The target is a DUF5339 domain-containing protein from Gammaproteobacteria, possibly a single domain of it.

Target sequence: MKPLLLSLLLLPAVAFANPTKMADDYCDTFKDISIKAYDTKEPAEKIAKDAVASLNAKKFDFAKLEATEAQFTEGTIEVVNSLRDAKAEIGSRAEFQEGLTQIVAACKIQLTSALEEQKK

Starting minibinder sequence: QRERARSIMEEFLYFPLKQLLIIFAARKGATREELEEALEELEELYEEFEEFMEERGIDNEEMRESFEDIMDEIEEEIEENQ

Predicted complex (target, then binder):
Amino acid sequence: MKPLLLSLLLLPAVAFANPTKMADDYCDTFKDISIKAYDTKEPAEKIAKDAVASLNAKKFDFAKLEATEAQFTEGTIEVVNSLRDAKAEIGSRAEFQEGLTQIVAACKIQLTSALEEQKK
Amino acid sequence: QRERARSIMEEFLYFPLKQLLIIFAARKGATREELEEALEELEELYEEFEEFMEERGIDNEEMRESFEDIMDEIEEEIEENQ
């Protein structure tokens, strides 16, 4: 048992974050960004900075998605601004949360699939 | 004007954002016509997303099922708003 375990653990475990874990971390960060945009008046730049810090704390690798922290920061600022511009059209916080939960669940399925296909 | 192709990371910021915006607009005091318009907008958005993914060799049945789940919920609202 001991020799087999050592051989199996050297190659694949070091090379990859689990696609499911990466998708979960990213899509949960999108959820947190959206909640902060709806619930607070925090500057969009601060929301983006905190989102980057959260992903970095989880050791998220933006390069796996062929992108940088700066690109993520810019996109997050656009998400926050767009949600705030549309906030008056959202019926209630309960409706916001329901729609967000649904879209985040879809995000995890979709991004997990995309990351698994990249490994081919 | 945007000249560069979006990365997968950027697509997974803008695509879920656009879905949310369409769904939220449809739910606020929505008439049957507004719900039907939201379905048309989602279909167009999903076609664009599928083209993005196909260009990268990504085609997955679970991904397509997630689109249907979202659209089915709006179709149920149309039936309830008789």

All structures and effects described here come from computation, and none was measured in an experiment.

## Variant 1: K28I

With the starting design as the reference, what does K28I in the binder's first helix do?

Result: Predicted affinity is much lower. The lysine has no lasting contact with the target, whereas isoleucine lies against target E89, I90 and G91, and binder L20 gains a contact with target G99. These additions do not explain the loss, but they show that more contact need not mean a better design.

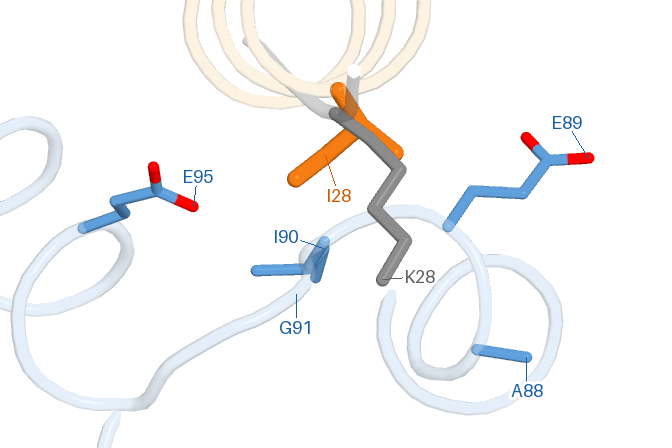
K28I beside target E89, I90 and G91, with the old side chain in gray, the new one in orange and target residues in blue. Dashes in these pictures mark polar contacts in a single prediction; the text follows the consensus of the predictions, so the two can differ.

## Variant 2: P16S

What happens with P16S, midway along the first helix?

Result: The substitution is expected to reduce affinity. Both proline and serine touch target F30, and binder E10 newly reaches target Q71. Proline's nonpolar ring may suit the aromatic F30 better than a polar side chain does.

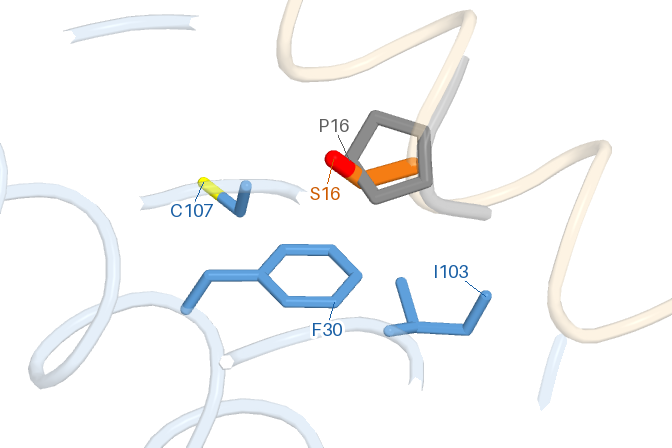
P16S with target F30, I103 and C107.

## Variant 3: M9Y

How does M9Y, near the start of the first helix, compare with the reference?

Result: Predicted affinity falls sharply. Methionine nestles among target Y26, L65, A67, Q71 and F72, and its backbone hydrogen-bonds to Y26. Tyrosine forms a backbone hydrogen bond with L65 but loses both interactions with Y26, while binder I8 loses its packing against L65. A rigid ring probably fits this site less well than a flexible chain.

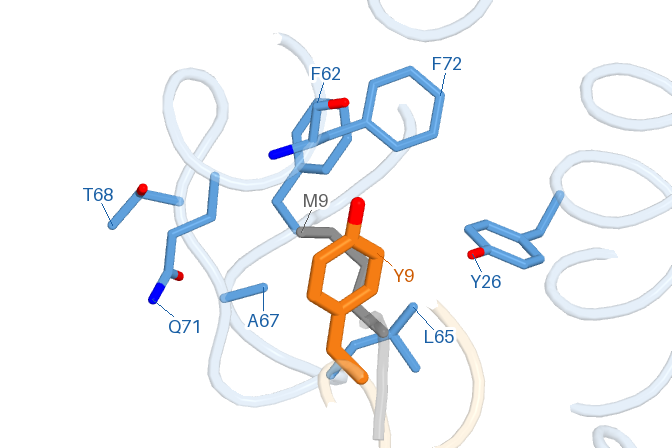
M9Y among target Y26, L65, A67, Q71 and F72.

## Variant 4: M9F/F12D

What follows from M9F/F12D, about a turn apart in the first helix?

Result: The pair is expected to reduce affinity greatly, and the binder cannot be placed reliably on the target. In the reference, binder F12 rests against target Y26, Q110 and L111. Aspartate would bring charge to that largely nonpolar patch, and position 9 again receives a ring. Either change could be responsible.

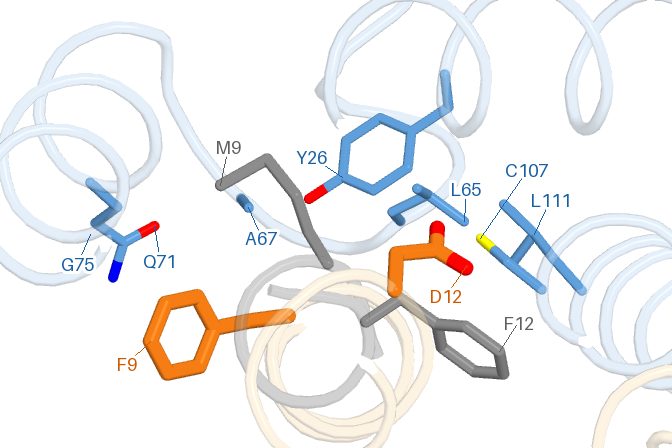
M9F/F12D overlaid on the reference pose, with target Y26, L65, Q71 and L111.

## Variant 5: F12P/L20Q

How does the first helix respond to F12P/L20Q?

Result: Predicted affinity is far lower, with no dependable binding geometry. Proline removes the aromatic ring at position 12 and may distort the helix. Glutamine puts a polar amide where binder L20 meets the hydrophobic target residues F30, L100 and I103. The two effects cannot be separated.

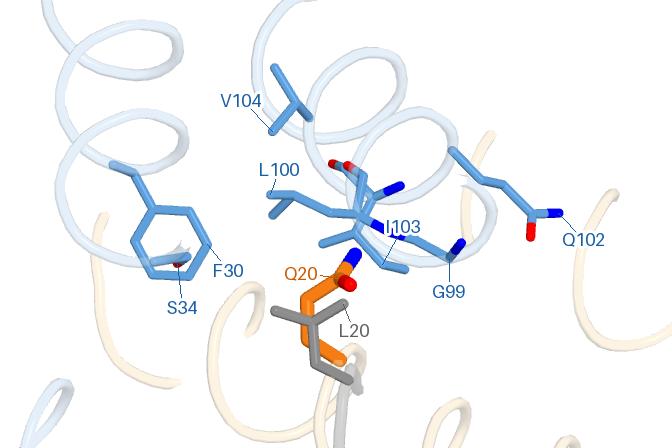
L20Q overlaid on the reference pose, with target F30, L100 and I103.

## Variant 6: I58M

What does I58M do in the loop between the binder's second and third helices?

Result: It is expected to enhance affinity. Methionine keeps isoleucine's contacts with target A114 and E117 and extends to Q118. Its longer, unbranched chain plausibly follows the end of this target helix more closely. This variant becomes the reference.

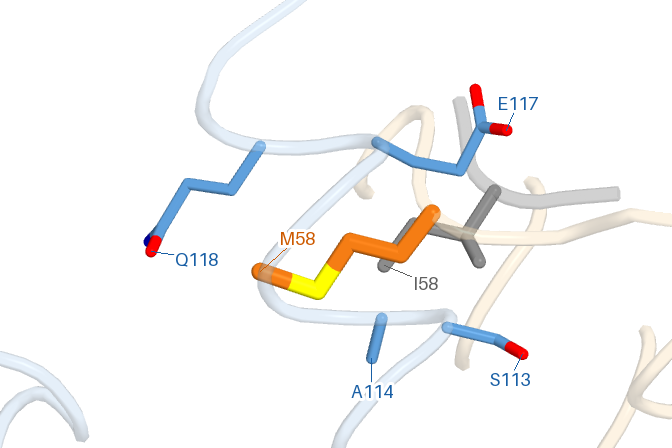
I58M beside target A114, E117 and Q118.

## Variant 7: M9V

What is the effect of M9V in the first helix?

Result: Predicted affinity is much lower. Valine keeps the backbone hydrogen bond to target Y26 and most of the packing, but loses target Q71 and the backbone bond to target L65 that methionine makes in this reference. Binder L13 also loses contact with Y26. Branching close to the backbone may disturb how the helix sits.

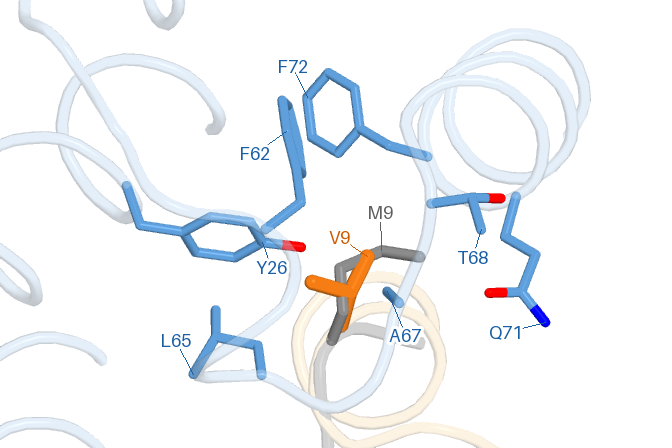
M9V among target Y26, L65, A67, Q71 and F72.

## Variant 8: S7N

How does S7N, just ahead of the first helix, change the prediction?

Result: Predicted affinity is higher. Serine only rests against target E66. Asparagine retains that contact, adds target A67, and hydrogen-bonds to target Q71 and the backbone of E66. Its longer reach and its amide, which can both donate and accept hydrogen bonds, seem well suited to this polar edge. S7N joins I58M in the reference.

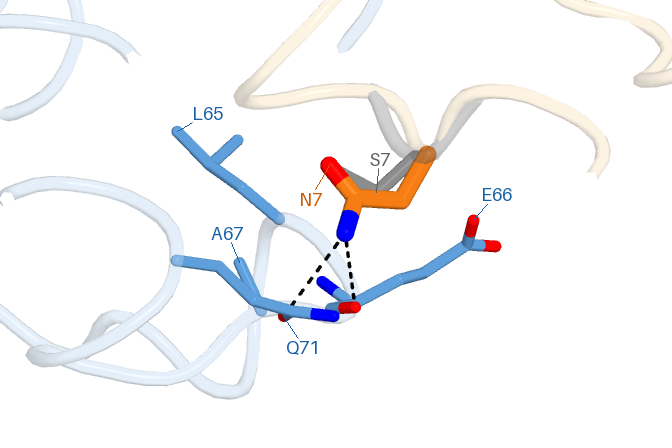
S7N beside target E66, A67 and Q71.

## Variant 9: Y14K/I70W

What happens when Y14K/I70W alters the first and third helices together?

Result: A large drop in affinity is predicted. Lysine forms a salt bridge with target E78, replacing tyrosine's hydrogen bond to E78 and its packing against E78 and target G75. Tryptophan keeps isoleucine's contact with target Q102 and adds I103.

Elsewhere, binder R56 gains a salt bridge with target E66, but binder N7 loses its hydrogen bonds and its contact with target A67. The binder may have shifted, though neither substitution can be singled out.

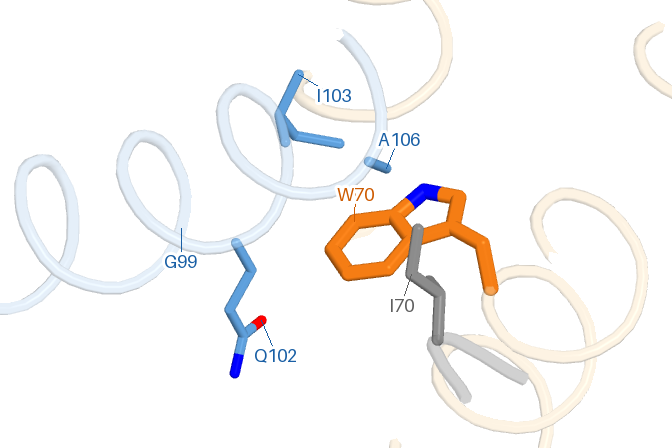
I70W with target G99, Q102, I103 and A106.

## Variant 10: N7S/F12Y

What comes of N7S/F12Y, in and just before the first helix?

Result: Predicted affinity is far lower, and the binder's placement becomes uncertain. Restoring serine gives up asparagine's hydrogen bonds to target E66 and Q71. Yet variant 6 also has serine and differs from this one only at position 12, which points to F12Y for the uncertain placement. There may be no room for a hydroxyl among target Y26, Q110 and L111.

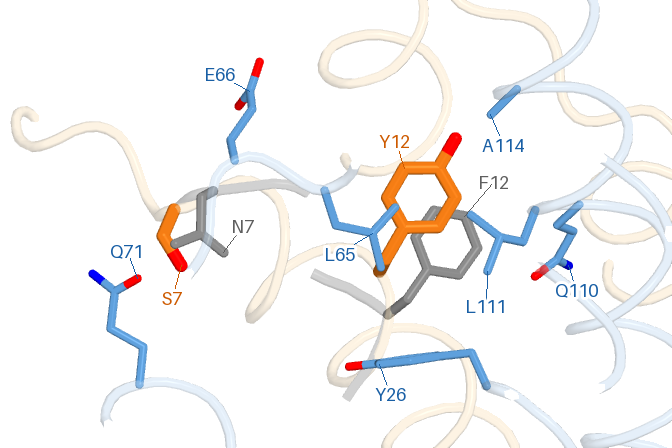
N7S/F12Y overlaid on the reference pose, with target Y26, E66, Q71, Q110 and L111.

## Variant 11: F12V

What does F12V do on its own in the first helix?

Result: It is expected to reduce affinity severely, leaving no trustworthy model of the complex. Valine is hydrophobic but probably too short to span target Y26, Q110 and L111 as phenylalanine does. Nonpolar character alone appears insufficient here.

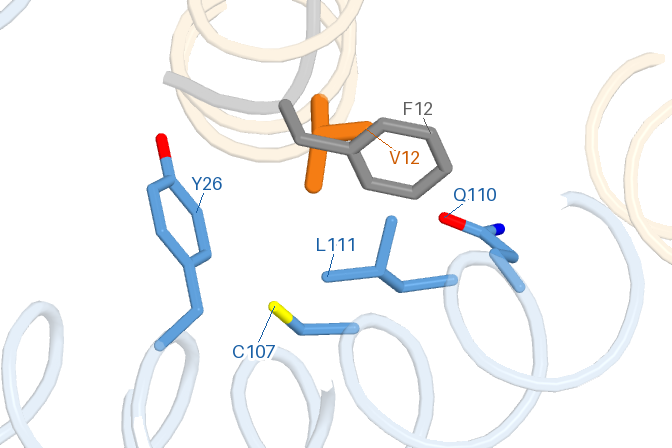
F12V with target Y26, Q110 and L111.

## Variant 12: F49M

How does F49M in the second helix fare?

Result: Predicted affinity is lower. Phenylalanine only grazes target Q110, and methionine makes no persistent target contact. Binder L13 also loses its packing against target Y26, so F49 may act indirectly, by supporting the helix that faces the target.

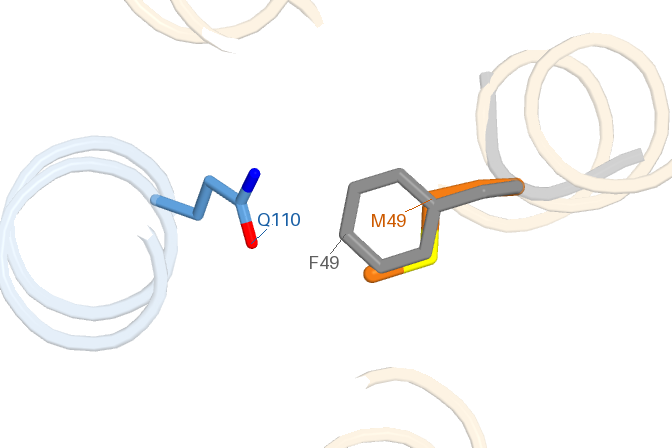
F49M near target Q110.

## Variant 13: F12E

What is the outcome of F12E in the first helix?

Result: Predicted affinity drops steeply, and no reliable arrangement of the two proteins emerges. Glutamate would put a negative charge in place of the ring that lies against target Y26, Q110 and L111. Taken with valine and tyrosine, this suggests that the site selects for both shape and nonpolar character.

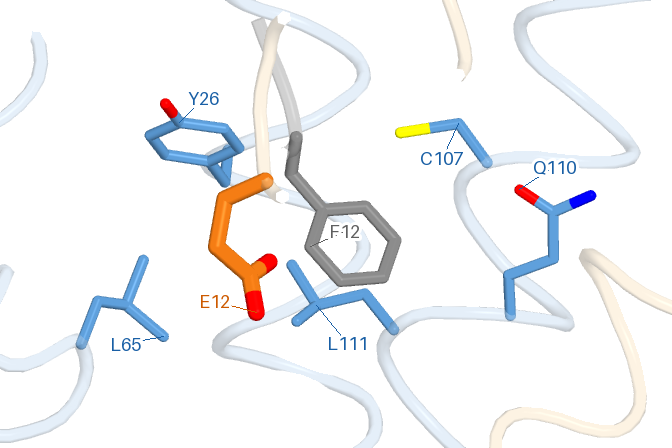
F12E overlaid on the reference pose, with target Y26, Q110 and L111.

## Variant 14: P16R

What happens with P16R in the middle of the first helix?

Result: The substitution is expected to reduce affinity greatly, and the model no longer places the binder with confidence. A long, charged arginine is probably hard to accommodate where the compact proline meets target F30. As with serine, the site seems to prefer a nonpolar residue.

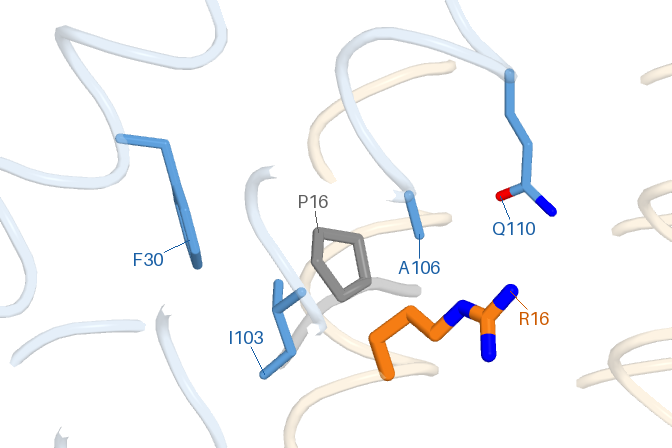
P16R with target F30, I103, A106 and Q110.

## Variant 15: M9G/E80I

How does M9G/E80I, in the first and third helices, compare with the reference?

Result: Predicted affinity is higher. Glycine gives up all of methionine's side-chain packing but keeps the backbone hydrogen bonds to target Y26 and L65. Position 80 has no lasting target contact as either residue. Binder R56 gains a salt bridge with target E66, while binder L13 loses contact with target V79.

Position 9 may depend mainly on a close backbone approach, which glycine and flexible methionine allow but tyrosine and valine hinder. Isoleucine could instead help through the binder's own fold, so neither substitution takes the credit alone. Both are carried into the reference.

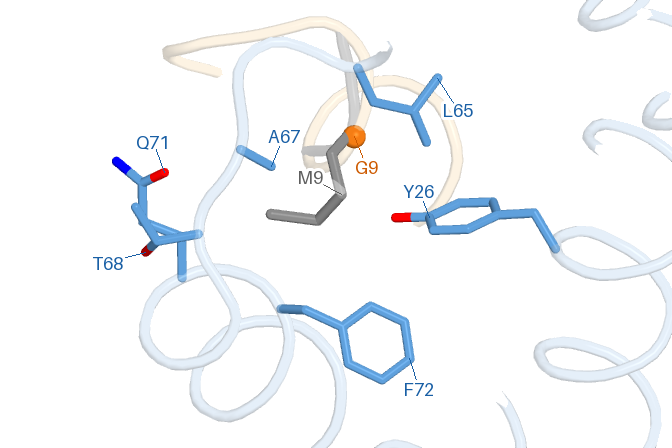
M9G with target Y26, L65, A67, Q71 and F72.

## Variant 16: E62M

What does E62M do near the start of the third helix?

Result: Predicted affinity is essentially unchanged. Glutamate hydrogen-bonds to target S113 but lies near the similarly charged target E116. Methionine loses both the bond and the likely repulsion, and touches target I109 instead. Binder N60 and M63 also gain interactions with target S113 and Q110, respectively. Gains and losses may cancel, and the reference keeps E62.

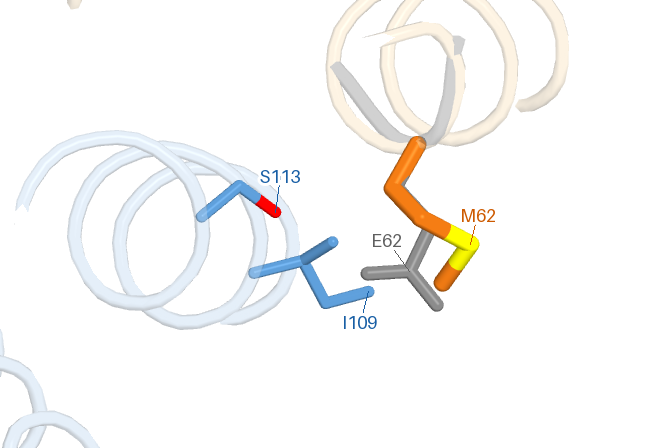
E62M beside target I109 and S113.

## Variant 17: D59P

What is the effect of D59P in the loop between the second and third helices?

Result: It is expected to reduce affinity. Aspartate only brushes target E117, and proline has no regular contact with the target. The neighbouring binder N60 loses its hydrogen bond to E117, perhaps because proline restricts the loop's shape.

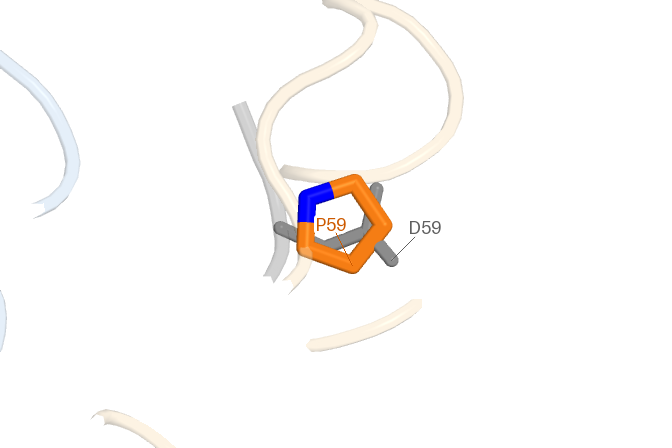
D59P, with no target residue close enough to be drawn.

## Variant 18: A5Y/D59P

What happens with A5Y/D59P, which pairs that loop substitution with one near the binder's N-terminus?

Result: Predicted affinity is lower than for the reference. Neither alanine nor tyrosine at position 5 engages the target. Proline now lies against target E117, and binder E10, L17 and M53 gain contacts with target Q71, F30 and A114, respectively. The bond from binder N60 to E117 is again missing, consistent with a cost from proline that the added packing does not repay.

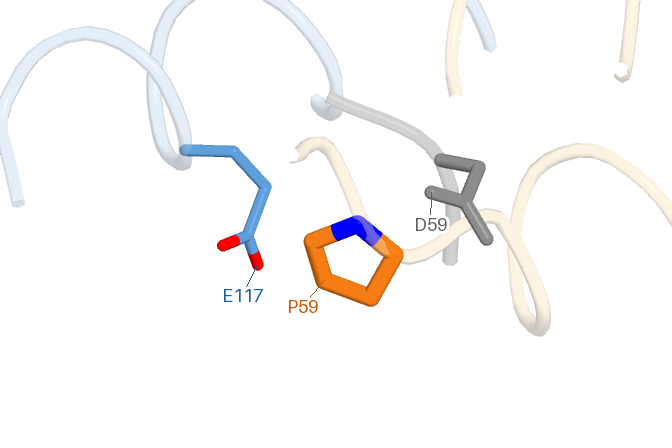
D59P beside target E117.

## Variant 19: P16Q/M53L

How does P16Q/M53L, in the first and second helices, fare?

Result: The pair is expected to reduce affinity. Glutamine keeps proline's contact with target F30, adds I103 and C107, and hydrogen-bonds to Q110. Leucine loses methionine's faint contact with target A114.

Elsewhere, binder F12 loses target Y26, binder Y14 loses target G75, and binder N60 trades its bond to target E117 for one to the backbone of target S113. Glutamine may gain its contacts by displacing its neighbours, although M53L could also contribute.

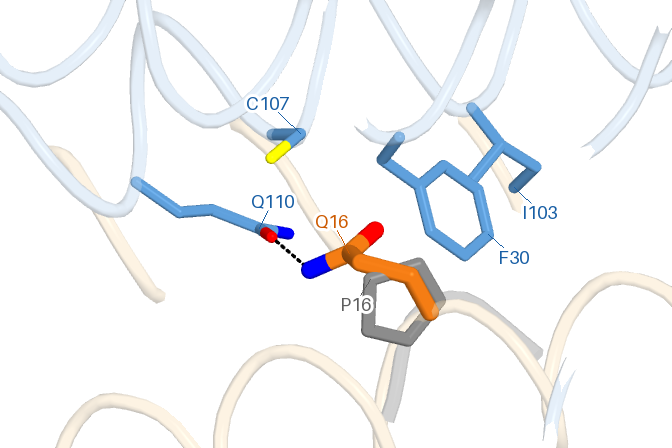
P16Q with target F30, I103, C107 and Q110.

## What the predictions favor

The best design is variant 15, which carries S7N/M9G/I58M/E80I. Its interface is modelled with confidence, and its predicted affinity is much higher than that of the starting design.

Final sequence: QRERARNIGEEFLYFPLKQLLIIFAARKGATREELEEALEELEELYEEFEEFMEERGMDNEEMRESFEDIMDEIEEEIEINQ

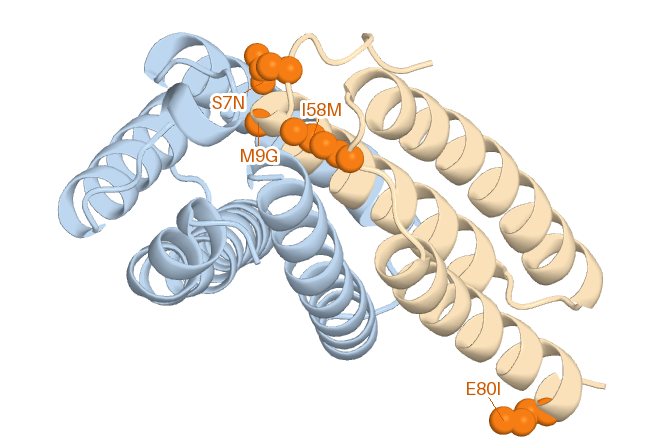
The final complex, with the target in pale blue, the binder in pale orange and the side chains that differ from the start as orange spheres.

The binder's first helix carries most of the interface. The predictions favor phenylalanine at position 12, against target Y26, Q110 and L111, and the compact, nonpolar proline at 16, against target F30. Binder L13, L17, L20, I23 and F24 extend this hydrophobic face across target F72, L83, L100, I103 and F96, although none is tested alone.

At one edge, the predictions favor asparagine at binder position 7, hydrogen-bonding to target Q71, and a residue at 9 that leaves the backbone free to bond with target Y26 and L65. Glycine serves there, tested only together with I80. In the binder's later loop, they favor a long, flexible methionine at 58, reaching target A114, E117 and Q118. The third helix adds contacts around target Q110, with position 62 accepting either glutamate or methionine.

The predictions argue against replacing binder F12, even with tyrosine, and against rings or branching near the backbone at 9, polar or charged residues at 16, and proline at 59. They also favor keeping binder K28 and F49 over the replacements tried, and give no support to adding contacts at the expense of those already in place.